# Side-chain swaps in a nanobody modelled against 7-alpha-hydroxysteroid dehydrogenase

The binder covers a largely hydrophobic surface, formed by beta strands, an adjoining helix and a loop, on a segment of Klebsiella pneumoniae 7-alpha-hydroxysteroid dehydrogenase. All structures and binding outcomes here come from computation, and none has been measured.

Target sequence: MNNSAKIALVTGGSRGLGRATVEALAQRGVNVVLTYKTCLAEANEVVTRVEALGARAIALPFSAGRNRHL

Starting nanobody sequence: QVQLQESGGGLVQAGGSLRLSCAASGGTSSIIVMGWFRQAPGKEREFVAASVSIIGFTYYADSVRGRFTISRDNAKNTVYLEMNSLKPEDTAVYYCAAARWSPTSITSADSYAFWGQGTQVTVSS

Backbone model:
């Protein structure tokens, strides 16, 4: 795959400092994996914003003990 | 066009184990999530497990956590579901599914664009 786009993981990326980080990365063309704890709708708003900025995103649910890589 | 083919289903006693496989072919480089859903007779299709390949993330439905393990062999473009401690209520047709970037939710069937034909798992008591 000839894909030069970078991918960043931002825990808690649906609000606050995490969201600001996601948006800054998206403006630089970085694709983002973000996590949310309770509010999928907030996370989806951020995904929509990332795509409006020309990058790609996926929002993943976070739960203690369920995800060994986050 | 991405195509998914499940295998490994069958009949097993309660307490037993099975390993399902799902081989992906076609334009697979665009896929970032692969997962498993199941549908029991008279019920709606329900989420079982998902693997997000780009970061090694796995996620499980509460009913299977601790008993089922999803894994991936990138060389074969194949995802596996190891099912242990099987119960009669696990009886269902199991479907492999795949999605590109920006799924609305990895636990929602509506987020997955590609589906296999299904493989039957029957757990006898």
């Amino acid at each position: 795959m000839n894909n030069s786009a970078k991918i960043a993981l931002v825990t808690g990326g649906s609000r606050g400092l995490g969201r600001a980080t996601v948006e800054a990365l998206a403006q630089r063309g970085v694709n983002v994996v973000l996590t949310y704890k309770t509010c999928l709708a907030e996370a989806n708003e951020v995904v929509t914003r990332v795509e409006a900025l020309g990058a790609r995103a996926i929002a993943l649910p976070f739960s203690a003990g369920r995800n060994r890589h986050l | 066009q991405v195509q998914l083919q499940e295998s490994g289903g069958g009949l097993v006693q309660a307490g037993g184990s099975l390993r399902l496989s799902c081989a992906a072919s076609g334009g697979t480089s665009s896929i970032i999530v692969m997962g498993w859903f199941r549908q029991a007779p008279g019920k709606e299709r329900e989420f079982v497990a998902a693997s997000v390949s780009i970061i090694g993330f796995t996620y499980y439905a509460d009913s299977v956590r601790g008993r089922f393990t999803i894994s991936r062999d990138n060389a074969k473009n194949t995802v596996y579901l190891e099912m242990n401690s099987l119960k009669p209520e696990d009886t269902a047709v199991y479907y492999c599914a795949a999605a590109r970037w920006s799924p609305t939710s990895i636990t929602s069937a509506d987020s997955y664009a590609f589906w296999g034909q299904g493989t039957q798992v029957t757990v006898s008591s």

Numbering runs sequentially along each chain, without an antibody scheme. Initially, the binder's CDR2 lies over target Ile7, Val33, Leu60 and Pro61. In CDR3, Trp101 spreads across the target's strands, and Ser102 forms a backbone-to-backbone hydrogen bond with target Ala57. Each variant is built from and compared with the reference, the best design so far.

## 1. I54V, G56D and T107P

With I54V, G56D and T107P, predicted binding is weaker. In the reference, binder Ile54 rests against target Ile7 and Val33, while binder Gly56 and Thr107 have no lasting contacts. The variant cannot be placed reliably, so the contacts offer no explanation.

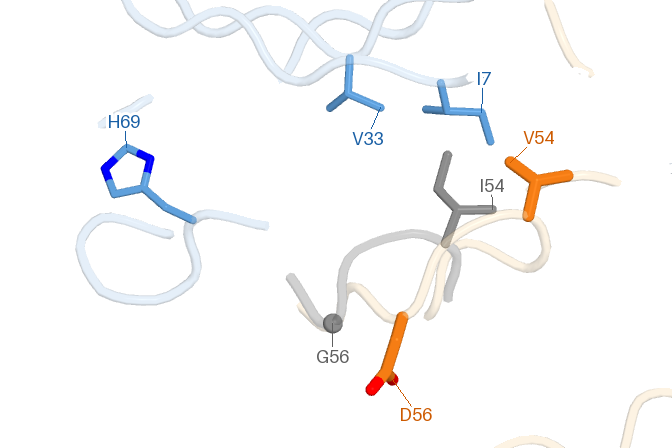
I54V and G56D near target Ile7, Val33 and His69, with old side chains gray, new ones orange and target residues blue. These views use one predicted model apiece and draw its polar contacts as dashes; a bond that most other predictions lack is treated as absent in the text.

## 2. I54L, W101F and S102T

Combining I54L, W101F and S102T is predicted to be harmful, and the binder's position becomes uncertain. Binder Trp101 normally reaches target Ile7, Asn31, Val33, Arg56, Ala57 and Ile58. Phenylalanine may cover that patch less well, but the reshaped side chains at binder positions 54 and 102 could also contribute.

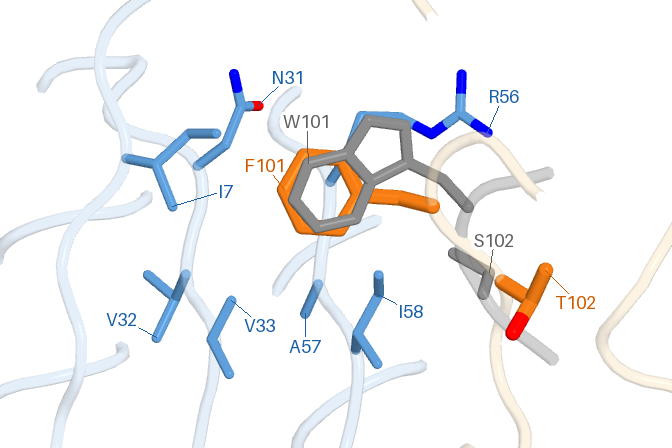
W101F and S102T with target Ile7, Asn31, Val33 and Arg56 to Ile58.

## 3. I106Y

The single CDR3 swap I106Y makes the modelled interface deteriorate. The original isoleucine sits against target Leu60 and Pro61, whereas the tyrosine variant has no dependable pose. A long, rigid ring with a polar tip probably fits this nonpolar spot poorly.

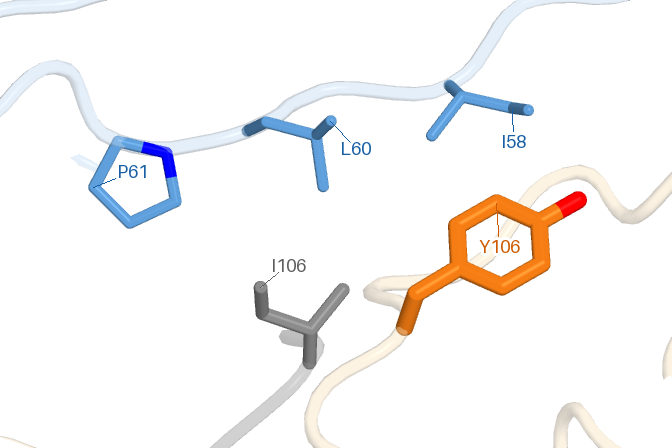
I106Y beside target Ile58, Leu60 and Pro61.

## 4. V52Q, S102D and P103V

For V52Q, S102D and P103V, the predicted effect is strongly negative. No credible arrangement emerges. Glutamine puts a polar group where binder Val52 meets target Leu60, and aspartate adds charge at the backbone link to target Ala57. Either could be costly, as could replacing binder Pro103, although it has no steady contact.

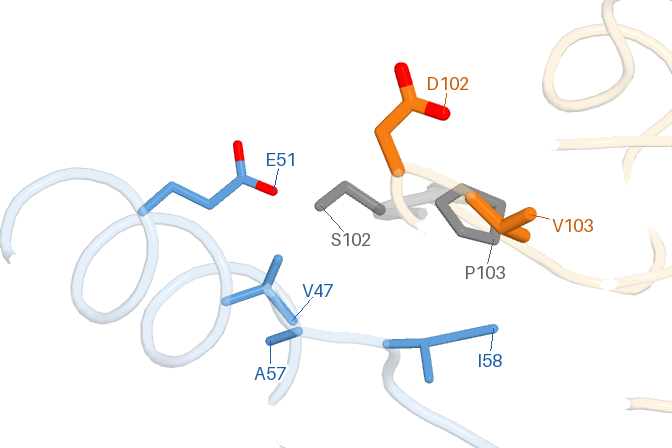
P103V and S102D, laid onto the earlier design's pose, with target Val47, Glu51, Ala57 and Ile58.

## 5. S29W, P103Y and T104D

Predicted binding is weaker after S29W, P103Y and T104D. Of the replaced residues, only binder Thr104 shows even a slight contact, with target Asn44. The new pose is unresolved. Added bulk or charge may disturb the loops, but the old contacts do not identify a cause.

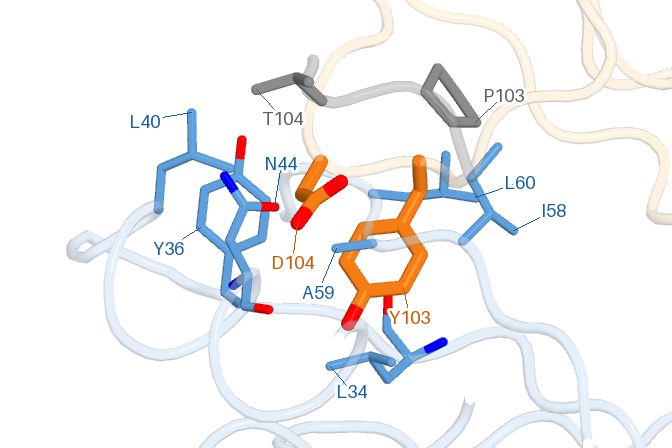
P103Y and T104D, laid onto the earlier design's pose, with target Leu40, Asn44 and Ile58 to Leu60.

## 6. G56D, P103A and S111D

Together, G56D, P103A and S111D are predicted to be harmless, with no clear gain. Binder Asp56 grazes target Asn67, Arg68 and His69, Ala103 meets target Ile58, and Asp111 stays clear of the target. Binder Thr104 settles against target Asn44 and Val47, while binder Ile55 leaves target Val33. These shifts may offset one another.

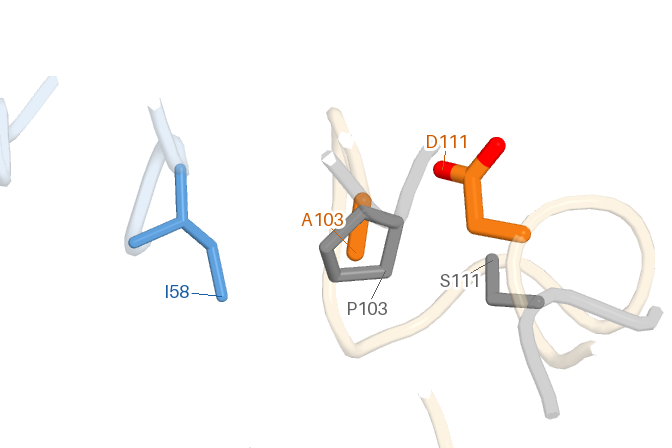
P103A and S111D, shown with target Ile58.

## 7. I54V

I54V alone leaves predicted binding about the same. Valine, one carbon shorter, keeps the contact with target Ile7 and gives up target Val33, suggesting that the extra reach is dispensable. The starting design remains the reference.

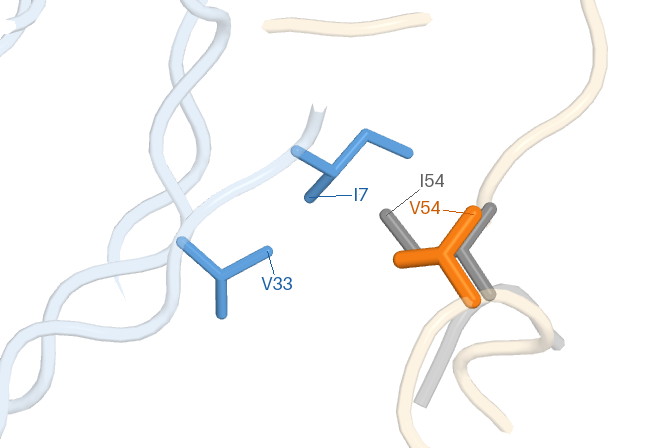
I54V beside target Ile7 and Val33.

## 8. F57L, T104M and I106Y

The modelled interface deteriorates with F57L, T104M and I106Y, and no trustworthy pose remains. Leucine removes the binder ring that lies against target Leu60, Asn67 and Leu70, and methionine lengthens a side chain near target Asn44. Since I106Y is unfavorable by itself, little can be concluded about the other two swaps.

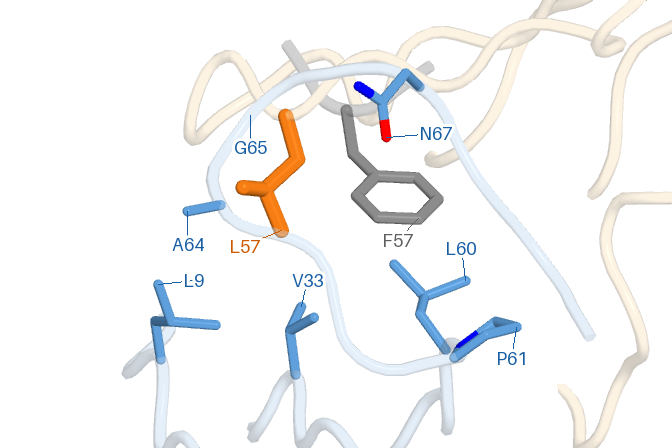
F57L with target Leu9, Val33, Leu60, Pro61 and Asn67.

## 9. G56D, S102G and T107P

With G56D, S102G and T107P, predicted binding is much stronger. This variant becomes the reference, carrying all three swaps forward. Binder Gly102 keeps the backbone hydrogen bond to target Ala57, while binder Asp56 and Pro107 make no persistent contact.

The contacts change elsewhere: binder Phe57 gains target Pro61, binder Tyr59 gains target Arg68, and binder Pro103 gains target Asn44. Binder Ile55 and Ile106 lose target Val33 and Pro61, respectively. Glycine's freedom and proline's rigidity may let CDR3 seat differently, but this comparison cannot divide the credit.

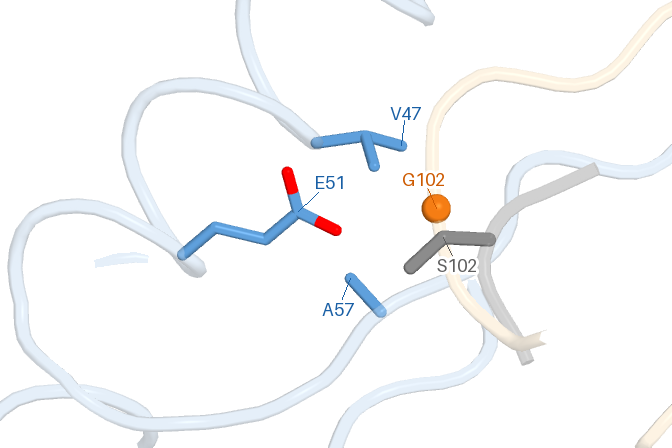
S102G near target Val47, Glu51 and Ala57.

## 10. I54S, T58G and P103T

I54S, T58G and P103T are predicted to be very harmful. Binder Ser54 still touches target Ile7 but not Val33, and a faint contact at binder position 58 moves from target Arg68 to Asn67. Binder Thr103 loses proline's hold on target Asn44 and Val47.

Binder Phe57 also leaves target Leu60 and Pro61, while binder Tyr59 slides from target Pro61 to Leu60. Nonpolar contact thus thins in both loops, a plausible reason for the decline.

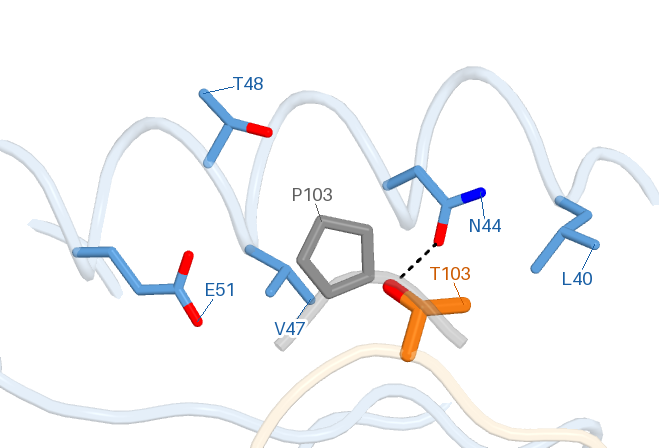
P103T facing target Leu40, Asn44, Val47, Thr48 and Glu51.

## 11. I54V

On the current reference, I54V makes the modelled interface improve, and it is carried forward. Valine again keeps target Ile7 and releases Val33, and binder Tyr59 loses target Arg68. These losses do not explain the gain.

The new reference differs from variant 1 only in having glycine instead of serine at binder position 102, yet it fares far better. That pair isolates S102G as helpful in this background.

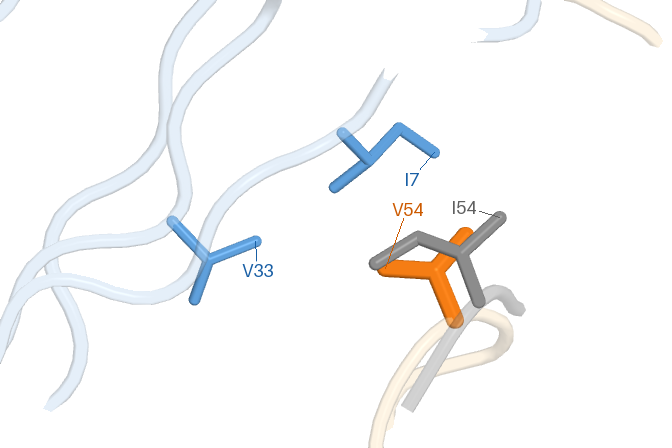
I54V with target Ile7 and Val33.

## 12. T104P

The predicted effect of T104P is strongly negative. In the reference, binder Thr104 contacts target Ile58 and hydrogen-bonds through its backbone to target Asn44. The variant has no reliable placement. Proline lacks a backbone NH and restricts the chain's shape, either of which could undo that bond.

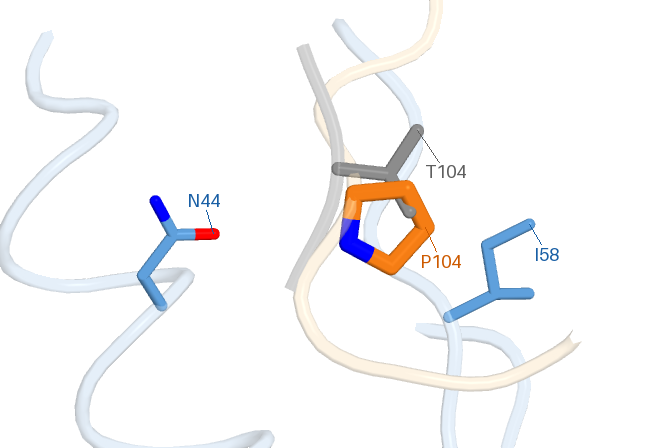
T104P with target Asn44 and Ile58.

## 13. F57Y, P103T and T104P

Predicted binding is far weaker with F57Y, P103T and T104P, despite several new hydrogen bonds. Binder Tyr57 bonds to the backbone of target Pro61 and touches Leu60, Asn67 and Leu70. Binder Thr103 bonds to target Asn44 and touches Leu40 and Val47, and binder Gly102 adds a backbone bond to target Ala59.

Binder Pro104 keeps target Ile58 but lacks the bond to Asn44, while binder Tyr59 and Trp101 lose target Pro61 and Val33, respectively. The additions apparently cannot make up for T104P.

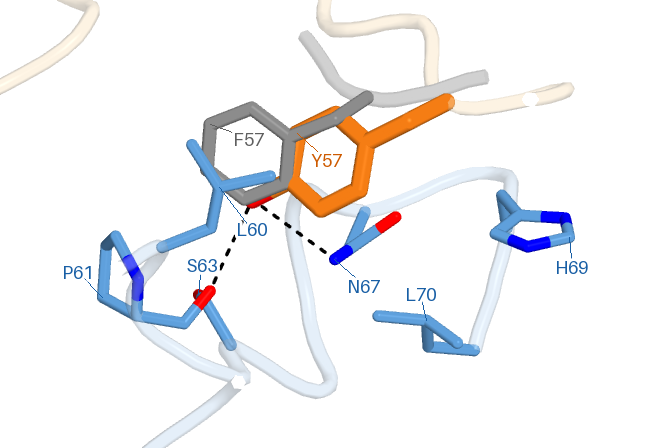
F57Y near target Leu60, Pro61, Asn67 and Leu70.

## 14. I32W

The modelled interface deteriorates sharply with I32W in CDR1. The original isoleucine rests on target Ile58, which binder Trp101 and Thr104 also contact. With tryptophan the complex is poorly defined, perhaps because this shared space cannot hold another large ring.

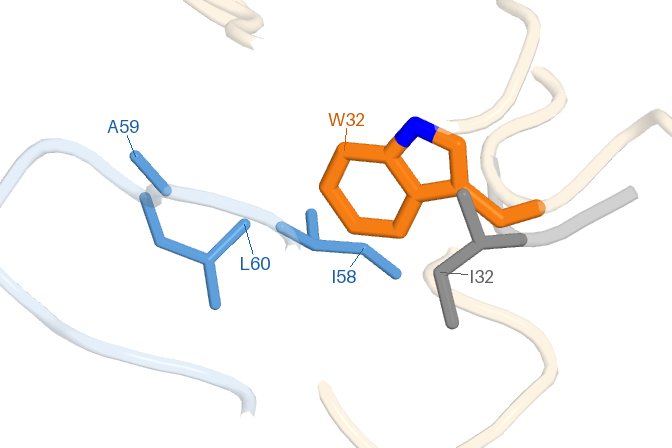
I32W beside target Ile58, Ala59 and Leu60.

## 15. F57T

The predicted effect of F57T is roughly neutral, and the swap is not kept. Phenylalanine lies against target Leu60, Pro61 and Asn67, whereas threonine only brushes target Arg66. Binder Tyr59 now hydrogen-bonds to the backbone of target Pro61, and binder Tyr60 meets target Asn67. These neighbors may compensate for the missing ring.

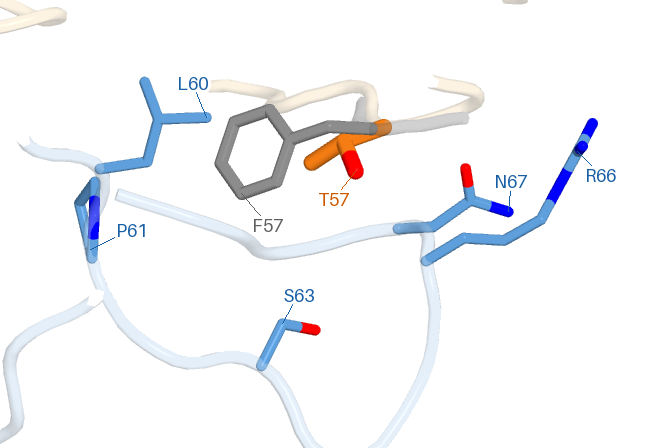
F57T with target Leu60, Pro61, Arg66 and Asn67.

## 16. G102N

G102N is predicted to be severely harmful. Glycine's backbone bonds to target Ala57, and with asparagine the binder finds no convincing position. Together with the advantage of glycine over serine, this suggests that a side chain here crowds the target or hinders the backbone shape needed.

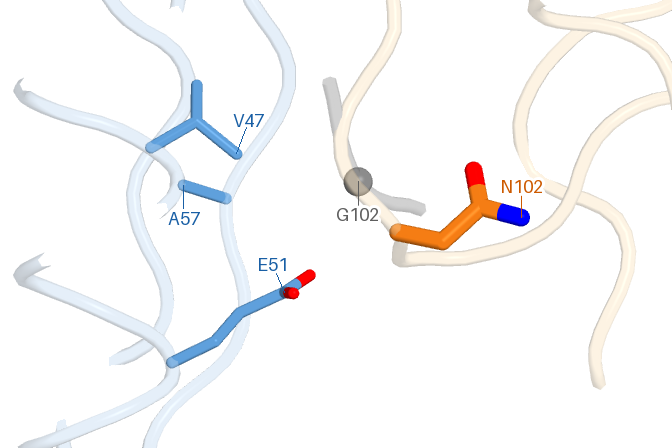
G102N near target Val47, Glu51 and Ala57.

## 17. W101Y, P103Q and S105K

After W101Y, P103Q and S105K, predicted binding is much weaker and the pose is uncertain. The swaps shrink the binder ring covering the target's strands, replace the proline against target Asn44 and Val47, and put a charge where serine skims target Leu40. Each could disrupt nonpolar contact, but their effects cannot be separated.

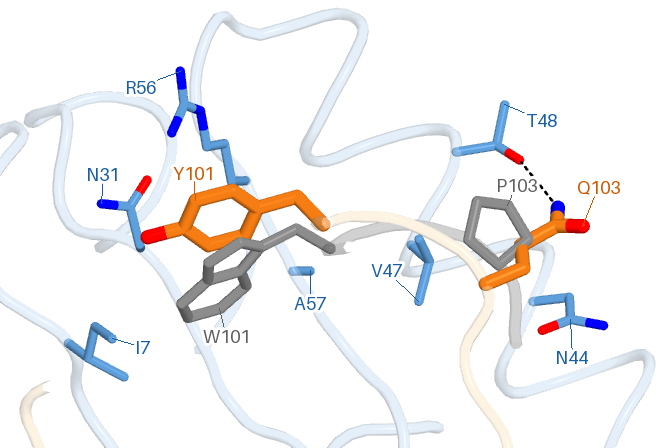
W101Y and P103Q with target Ile7, Asn31, Asn44, Val47, Arg56 and Ala57.

## 18. V52L, I55V and P103V

For V52L, I55V and P103V, the predicted effect is markedly negative. Binder Leu52 keeps target Leu60, but the shorter Val55 loses it, and binder Val103 leaves target Asn44 and Val47. Binder Ser105 gains target Leu40, while binder Phe57 loses target Pro61 and binder Thr104 loses its bond to target Asn44. All three replacements are nonpolar, so shape seems to matter as well as hydrophobicity.

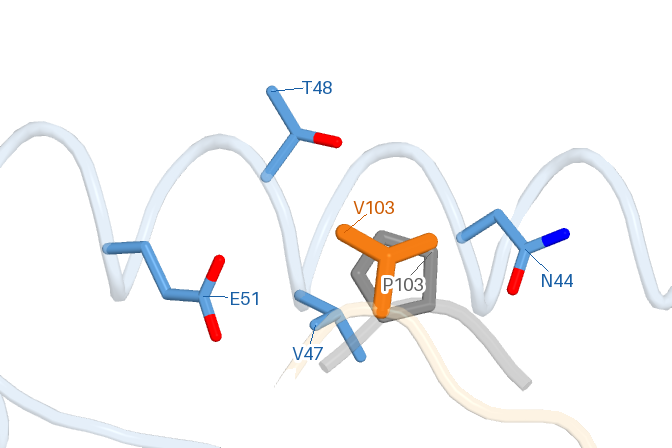
P103V facing target Asn44, Val47, Thr48 and Glu51.

## The final design

The best design is variant 11, carrying I54V, G56D, S102G and T107P. Its predicted binding is far stronger than that of the start, and its modelled interface is moderately confident.

Final sequence: QVQLQESGGGLVQAGGSLRLSCAASGGTSSIIVMGWFRQAPGKEREFVAASVSVIDFTYYADSVRGRFTISRDNAKNTVYLEMNSLKPEDTAVYYCAAARWGPTSIPSADSYAFWGQGTQVTVSS

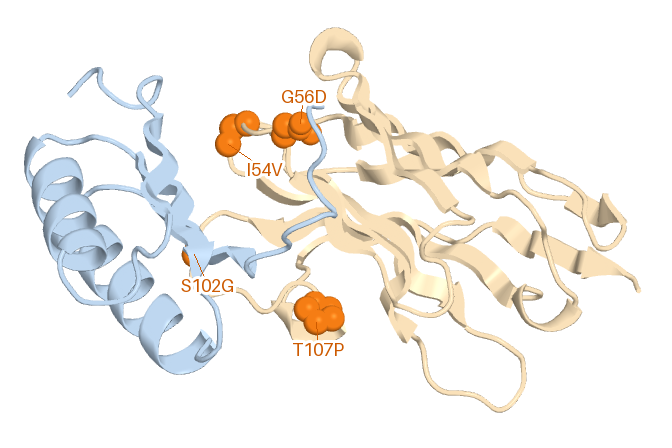
The final complex, with the target pale blue, the binder pale orange and side chains that differ from the start as orange spheres.

## What this target wants from a binder

The predictions favor close nonpolar coverage of the target's strands, anchored by CDR3 backbone hydrogen bonds. At binder position 102, they favor glycine, bonded to target Ala57. Beside it, Trp101 spans the strands, Pro103 meets the helix at target Asn44 and Val47, and Thr104 bonds to target Asn44. Trp101 and Pro103 are replaced only alongside other swaps, so the case for them is less direct, and Ala103 is tolerated in one combination.

Moderate-sized aliphatic side chains suit the remaining nonpolar surface: binder Ile32 on target Ile58, Val54 on target Ile7, and Val52, Ile55 and Ile106 around target Leu60. Binder Phe57 and Tyr59 cover target Pro61, although position 57 also accepts threonine. Binder Asp56 and Pro107 are retained without steady contacts or a demonstrated benefit of their own.

The models argue against large aromatics at binder positions 32 and 106, proline at 104, and serine or asparagine in place of Gly102. They also caution against judging a swap by added contacts alone, or assuming that its effect holds when other positions change.